Client: How can a small, acid-rich binder grip a surface where nonpolar patches lie among charged side chains? My target is the CRISPR-associated endoribonuclease Cas6/Csy4: MDHYIDIHLRPDPEFPAHQLMAALYAKLHRGLAQLQLTSVGVSFPGYQEKPPSLGETLRLIGPEQDLARLMAQAWLQGMRDHAEVKDIAPVPKDAVHRSLRRVQAKSSPERLRRRQMRRHGLSEDQARARVPDTAAEALRLPFVTLRSASTGQTFPLFLQLGPPLPTAQPKHDFNTYGLSGMATVPWF

My starting minibinder is: DDEDDEDDEDDEDDEDDETDEERRSRRFRKLFDQGNYAEAEELGPGFFTPRQWRIFKRYKRLMDQ

Co-folded model of the target and the binder:
């Protein structure tokens, strides 16, 4: 966890930044899964909750060799017009340490849709129009919409930024989204 | 159930007077702003204008590459 790579989104007249970030993150997930890397964490320097946003920079944190292996793969194919990739650099020694973790919505959009179908006689398509999969945005957290490889369905990936911790919580097991429930990443 | 006000019947009246094109445009903007490209794909090309469908296909191509 001593190096990082920044990937900055470029503006696009047809795609807002959050859609480009979703595309970039989905491609990162596929790259991490293909290489079976567990040593790369993600951070979002532009993360904010009010209004919810991941910002326009995806920061990859990990050992230099693993970042180099990841960047040698073609996982950024199709994103080169939409992103500027910076060189690998050392993490600043004065960085704070914070966790980034997934939070799942407590209310299911499917349960809400079933109520609409029952109450108003709507088809599944009509109910989906009234209660989209993003109804879980009531969490008021930044998110990206991703597609599950195993089910083919879209889902929101809500991300909560934890407070600074008094010490780093080093953990080697980041998942294929670059997330860990226990590990911190340098946050700068 | 009728004592529960959260499902009241006042949220459906405006769609009956929309033209098909106005409804398609509003629906596309909503889906696109939400990032819900999979639901847009399920509706298919006939639900959108050719320009809207082109923008969706451009985004799906980006995601699938």
């Amino acid at each position: 966890m001593d190096h990082y790579i920044d990937i900055h989104l470029r503006p696009d007249p047809e795609f807002p930044a959050h859609q480009l970030m979703a595309a970039l993150y989905a491609k990162l997930h596929r790259g991490l899964a293909q290489l079976q890397l567990t040593s790369v964490g993600v951070s979002f320097p532009g993360y904010q909750e009010k209004p919810p946003s991941l910002g326009e920079t995806l920061r990859l944190i990990g050992p230099e060799q693993d970042l180099a292996r990841l960047m040698a793969q073609a996982w950024l194919q199709g994103m080169r017009d939409h992103a500027e990739v910076k060189d690998i650099a050392p993490v600043p020694k004065d960085a704070v340490h914070r966790s980034l973790r997934r939070v799942q919505a407590k209310s299911s959009p499917e349960r809400l849709r079933r109520r609409q179908m029952r109450r108003h006689g709507l088809s599944e398509d009509q109910a989906r129009a009234r209660v989209p999969d993003t109804a879980a945005e009531a969490l008021r957290l930044p998110f990206v919409t991703l597609r599950s490889a195993s089910t083919g369905q879209t889902f929101p990936l809500f991300l909560q930024l934890g407070p600074p911790l008094p010490t780093a919580q080093p953990k080697h097991d980041f998942n294929t989204y670059g997330l860990s429930g226990m590990a911190t990443v340098p946050w700068f | 159930d009728d004592e529960d006000d959260e499902d009241d019947e006042d949220d459906e009246d405006d769609e009956d007077d929309e033209t098909d094109e106005e409804r398609r445009s509003r629906r596309f903007r909503k889906l696109f702003d939400q990032g819900n490209y999979a639901e847009a794909e399920e509706l298919g090309p006939g639900f959108f204008t050719p320009r809207q469908w082109r923008i969706f296909k451009r985004y799906k191509r980006l995601m699938d590459q």

Consultant: It has to cover those patches while leaving nearby polar groups a partner or access to water. Every structure and binding outcome here is inferred from prediction, and none is measured.

Client: The first step puts aspartate in place of Ala38 and asparagine in place of Asp64. These binder residues only graze target Thr154 and Arg30, respectively.

Consultant: The pair is predicted to be severely damaging. No reliable bound arrangement emerges, so the contacts cannot say why.

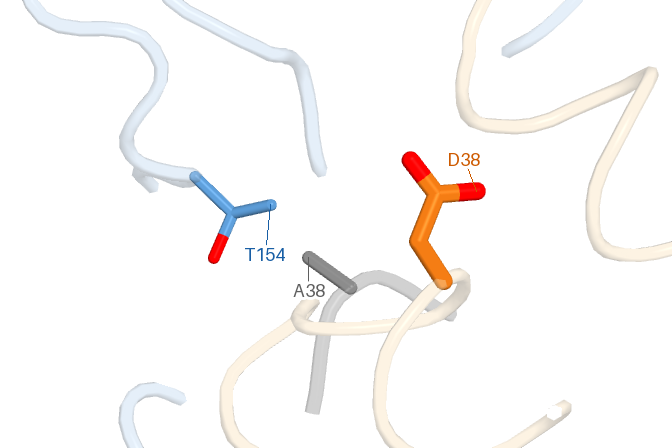
Aspartate in place of Ala38, overlaid on the earlier pose near Thr154, with the old side chain gray, the new orange and target residues blue. Each close-up shows one of several predicted models, with close polar atoms joined by dashes; only those that persist from model to model count as bonds in the text.

Client: What about aspartate in place of Ala38 alone, beside target Thr154?

Consultant: That is computed to be unfavorable, though less so, and docking is again uncertain. A charge here may be hard to accommodate in this starting design.

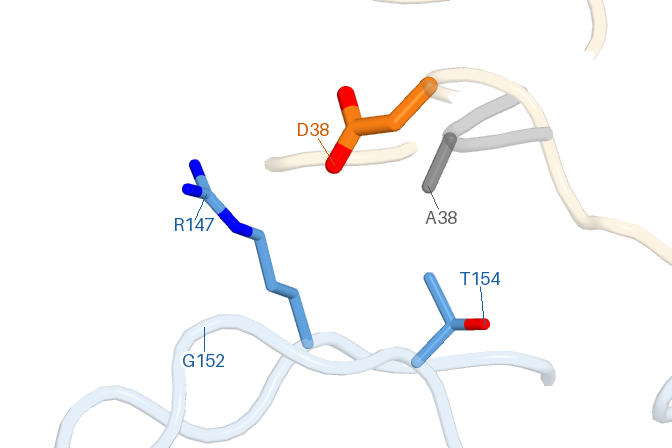
Aspartate in place of Ala38, overlaid on the earlier pose near target Arg147 and Thr154.

Client: Next come lysine in place of Arg58 and phenylalanine in place of Tyr59, in the binder's fourth helix. Both lie against target Phe15; the arginine pairs with target Asp12 and Glu14, and the tyrosine hydrogen-bonds to the target's Gln19 backbone.

Consultant: The prediction is plainly unfavorable, without a dependable pose. Losing guanidinium and hydroxyl groups could cost polar contacts, but neither edit is isolated.

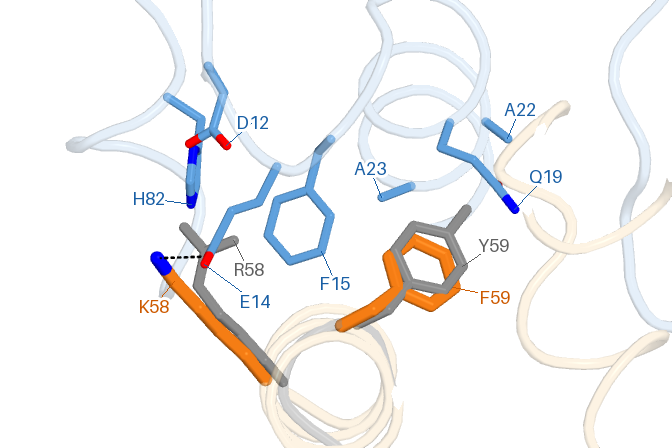
Lysine in place of Arg58 and phenylalanine in place of Tyr59, near target Glu14, Phe15 and Gln19.

Client: Suppose we repeat both, adding arginine in place of Lys30 and phenylalanine in place of Met63. Lys30 has no lasting contact; Met63 covers target Ala22 and Ala23.

Consultant: This is also predicted to be damaging. The additions fail to rescue the pair, and placement stays doubtful.

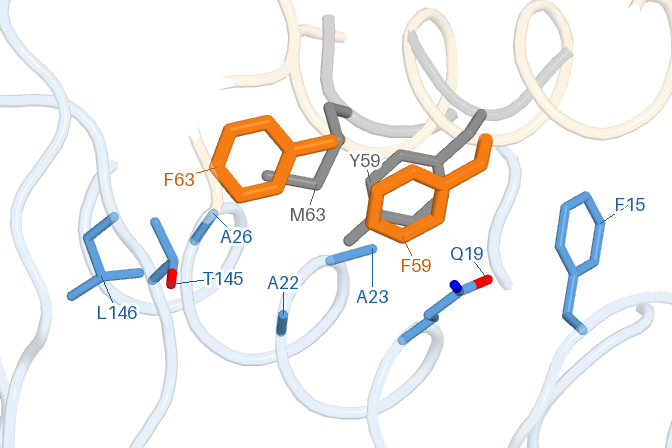
Phenylalanine in place of Met63 and Tyr59, near target Phe15, Ala22 and Ala23.

Client: And arginine in place of Lys30 with valine in place of Phe48? Neither original consistently reaches the target.

Consultant: They are predicted to be tolerated, with no real gain. The binder moves, but both positions stay off the interface. We keep the start.

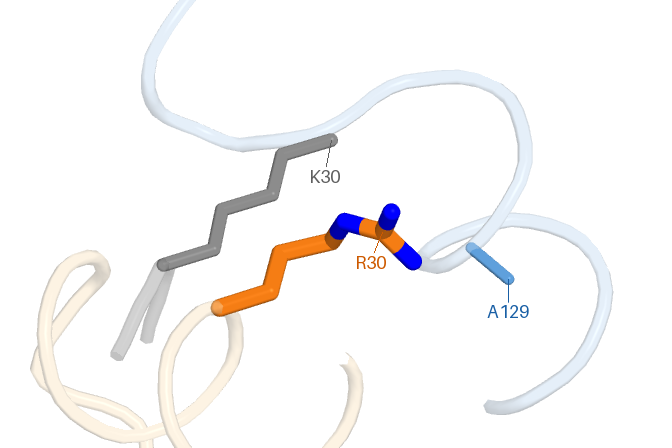
Arginine in place of Lys30, with target Ala129.

Client: Now take tyrosine in place of Asp4, phenylalanine in place of Asp8, leucine in place of Arg27 and threonine in place of Arg58. The aspartates lack steady contacts, Arg27 brushes target Ala129, and Arg58 bridges to target Asp12 and Glu14.

Consultant: The set is computed to be strongly unfavorable, with no trustworthy complex. Threonine cannot form those salt bridges, which is one possible cause.

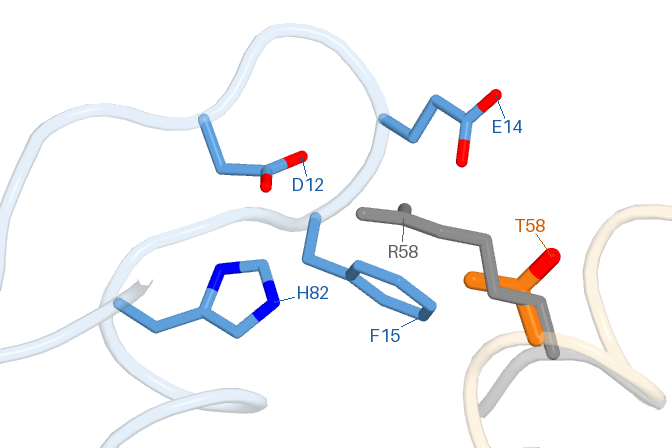
Threonine in place of Arg58, near target Asp12, Glu14 and Phe15.

Client: How about glutamate in place of Asp1, isoleucine in place of Gly35 and Tyr59, and glutamine in place of Ala38? Asp1 is free, Gly35 skims target Gln19 and Thr145, Ala38 skims target Thr154, and Tyr59 rests on target Phe15 and Gln19.

Consultant: This step is predicted to be damaging and leaves the pose unresolved. Crowding at binder position 35 or losing the ring at 59 might contribute.

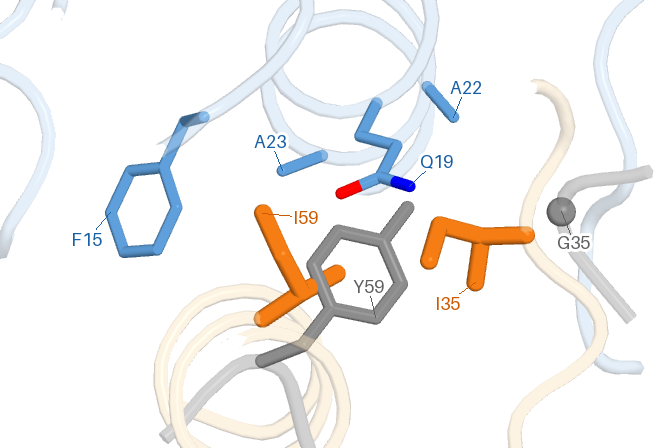
Isoleucine in place of Tyr59 and Gly35, near target Phe15 and Gln19.

Client: Consider aspartate in place of Ala38, phenylalanine in place of Tyr59, tyrosine in place of Met63 and asparagine in place of Asp64. The originals meet the target around Thr154, Phe15, Ala22 and Arg30, respectively.

Consultant: The combination is predicted to be highly advantageous, and all four edits enter the running best. The binder resettles, and its Asp38 forms a salt bridge with target Arg147 and a hydrogen bond with target Thr154. Binder Phe59 still covers target Phe15 and Gln19, while Asn64 makes only glancing contact. Binder Tyr63 spans target Ala22, Ala23 and Ala26 and hydrogen-bonds to the target's Thr145 backbone, as does the backbone of binder Gly35.

The other three edits appeared in losing variants, so tyrosine may anchor an arrangement that suits them, although it is not isolated.

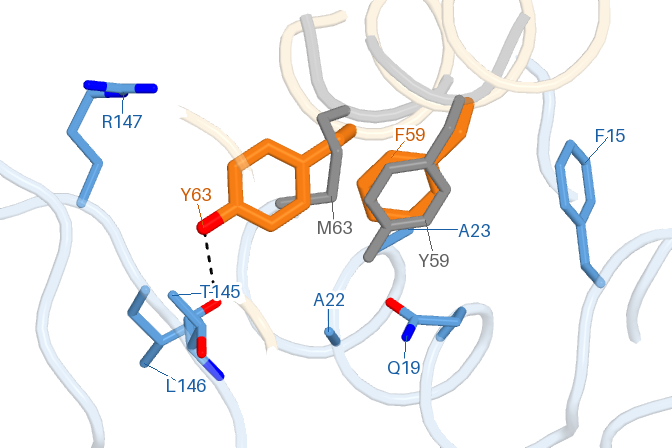
Tyrosine in place of Met63 and phenylalanine in place of Tyr59, near target Phe15, Ala22 and Thr145.

Client: What does valine in place of Phe48 do alone? That loop residue has no regular target partner.

Consultant: It is computed to be favorable and is carried forward. Valine has no partner either, and binder Lys60 now approaches the like-charged target Arg147, so the contacts do not explain the gain.

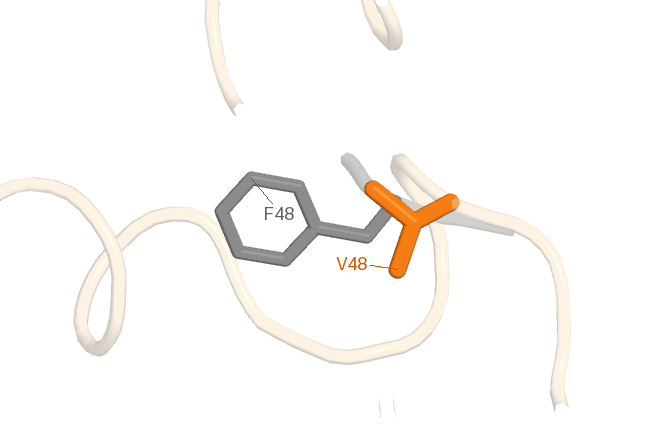
Valine in place of Phe48, with no target residue close enough to draw.

Client: Then arginine in place of Gln34, which lightly touches target Phe143 and Thr145?

Consultant: The edit is predicted to be tolerated but brings no benefit, so glutamine stays. Despite some repositioning, arginine makes the same faint contacts, apparently finding no partner for its charge.

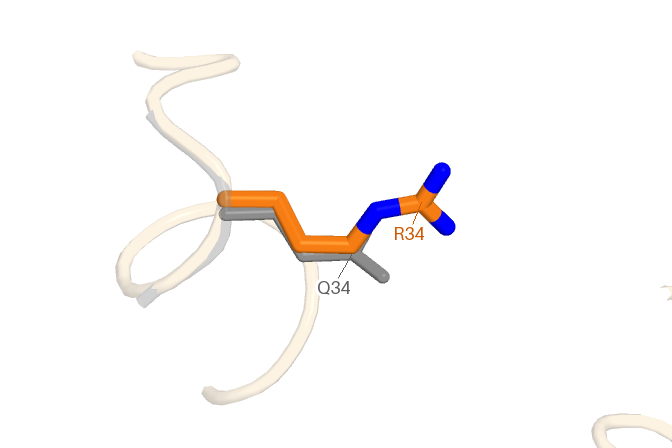
Arginine in place of Gln34, with no target residue close enough to draw.

Client: Next are alanine in place of Thr49 and lysine in place of Arg58. Thr49 is off the interface; Arg58 now pairs with target Glu14 and leans on target Phe15.

Consultant: Together they are predicted to be advantageous, and both join the running best. Lysine preserves those contacts and alanine adds none, while binder Arg51 loses its bridge to target Glu14 as the binder adjusts. Lysine seems sufficient here, but the source of the gain is unclear.

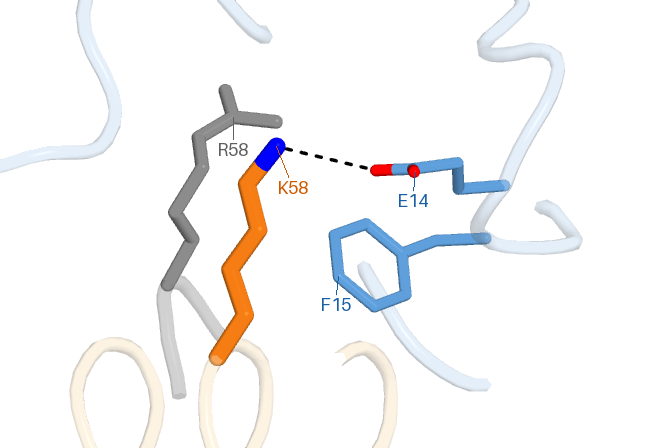
Lysine in place of Arg58, beside target Glu14 and Phe15.

Client: Take glutamate in place of Tyr37, tyrosine in place of Phe59, arginine in place of Leu62 and lysine in place of Gln65. On the target, Tyr37 contacts Thr145, Phe59 covers Phe15, Leu62 nestles among Ala23, Met79 and His82, and Gln65 meets Gln77.

Consultant: The outcome is computed to be very unfavorable, with no credible docking. Burying a charge in the leucine's largely nonpolar niche is a plausible, unproven cause.

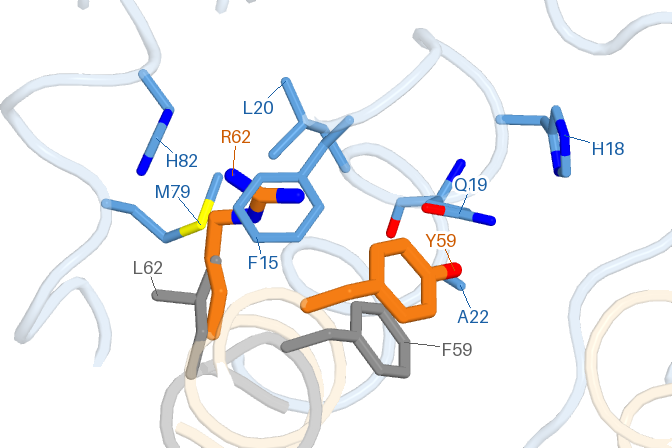
Arginine in place of Leu62 and tyrosine in place of Phe59, overlaid on the earlier pose near target Phe15, Met79 and His82.

Client: And alanine in place of Gly35, whose backbone hydrogen-bonds to target Thr145?

Consultant: That is predicted to be severely damaging. Alanine presses against target Thr145 and Thr154, and its backbone bonds to target Arg147 instead. Binder Tyr63 switches to the Arg147 backbone too, and binder Tyr37 leaves Thr145. One methyl group seems enough to displace the binder along this strand.

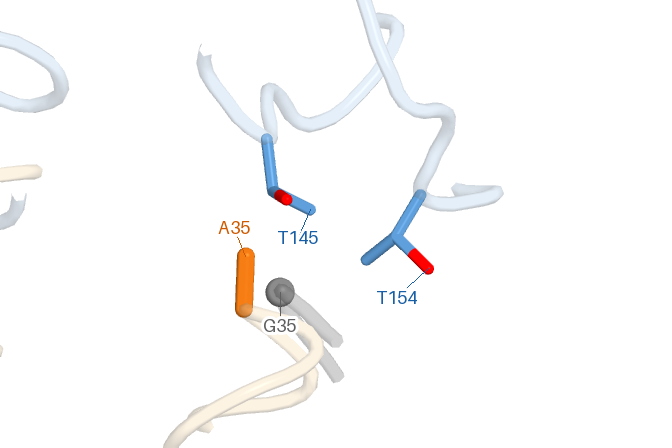
Alanine in place of Gly35 near target Thr145 and Thr154, with the old binder overlaid on the new pose.

Client: What of histidine in place of Tyr63, which covers target Ala22, Ala23 and Ala26 and bonds to the target's Thr145 backbone?

Consultant: It is computed to be plainly unfavorable. Histidine keeps that bond and reaches target Leu146 but loses Ala26, while binder Gln65 lets go of target Lys27 and Gln77. The smaller, more polar ring probably fills this space less well.

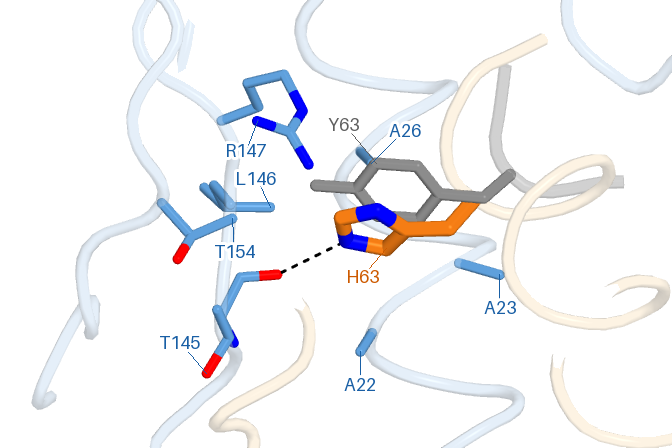
Histidine in place of Tyr63, near target Ala22, Ala26 and Thr145.

Client: Now tyrosine in place of Asp2 and Gln34, asparagine in place of Asp38 and valine in place of Phe59. Asp2 is unengaged; on the target, Gln34 grazes Phe143, Asp38 pairs with Arg147, and Phe59 covers Phe15 and Gln19.

Consultant: These edits are predicted to be heavily damaging. Binder Tyr34 gains packing against target Phe143 and Pro156, and Val59 keeps its neighbors, but Asn38 forms no salt bridge and binder Gly35 and Tyr37 leave target Thr145. Those losses may outweigh the new packing.

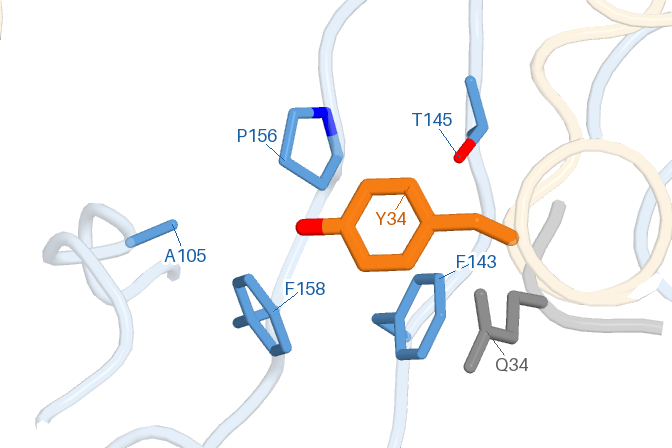
Tyrosine in place of Gln34, near target Phe143, Thr145 and Pro156.

Client: Which design is best overall, and what does this target want?

Consultant: The running best that gained Ala49 and Lys58, computed to be far more favorable than the start, with a confidently modelled interface: DDEDDEDDEDDEDDEDDETDEERRSRRFRKLFDQGNYDEAEELGPGFVAPRQWRIFKKFKRLYNQ

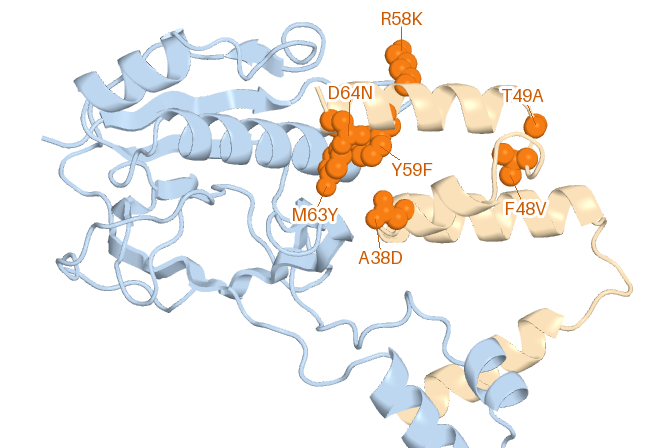
The final complex, with the target pale blue, the binder pale orange and side chains that differ from the start as orange spheres.

Consultant: The predictions favor a nonpolar center on the binder: phenylalanine at 59 over target Phe15, leucine at 62 beside target Met79, and tyrosine at 63, covering the target's alanines while bonding to its Thr145 backbone. Along that strand they favor binder Gly35 for close approach, with Tyr37 alongside. Complementary charges flank the center: binder Lys58 for target Glu14, and binder Asp38 for target Arg147, though that aspartate appears only in a winning combination and loses alone.

They disfavor even alanine at binder position 35 and histidine at 63. Less certainly, since these edits came in groups, they argue against charge at 62, branched aliphatic residues at 59 and losing the positive charge at 58.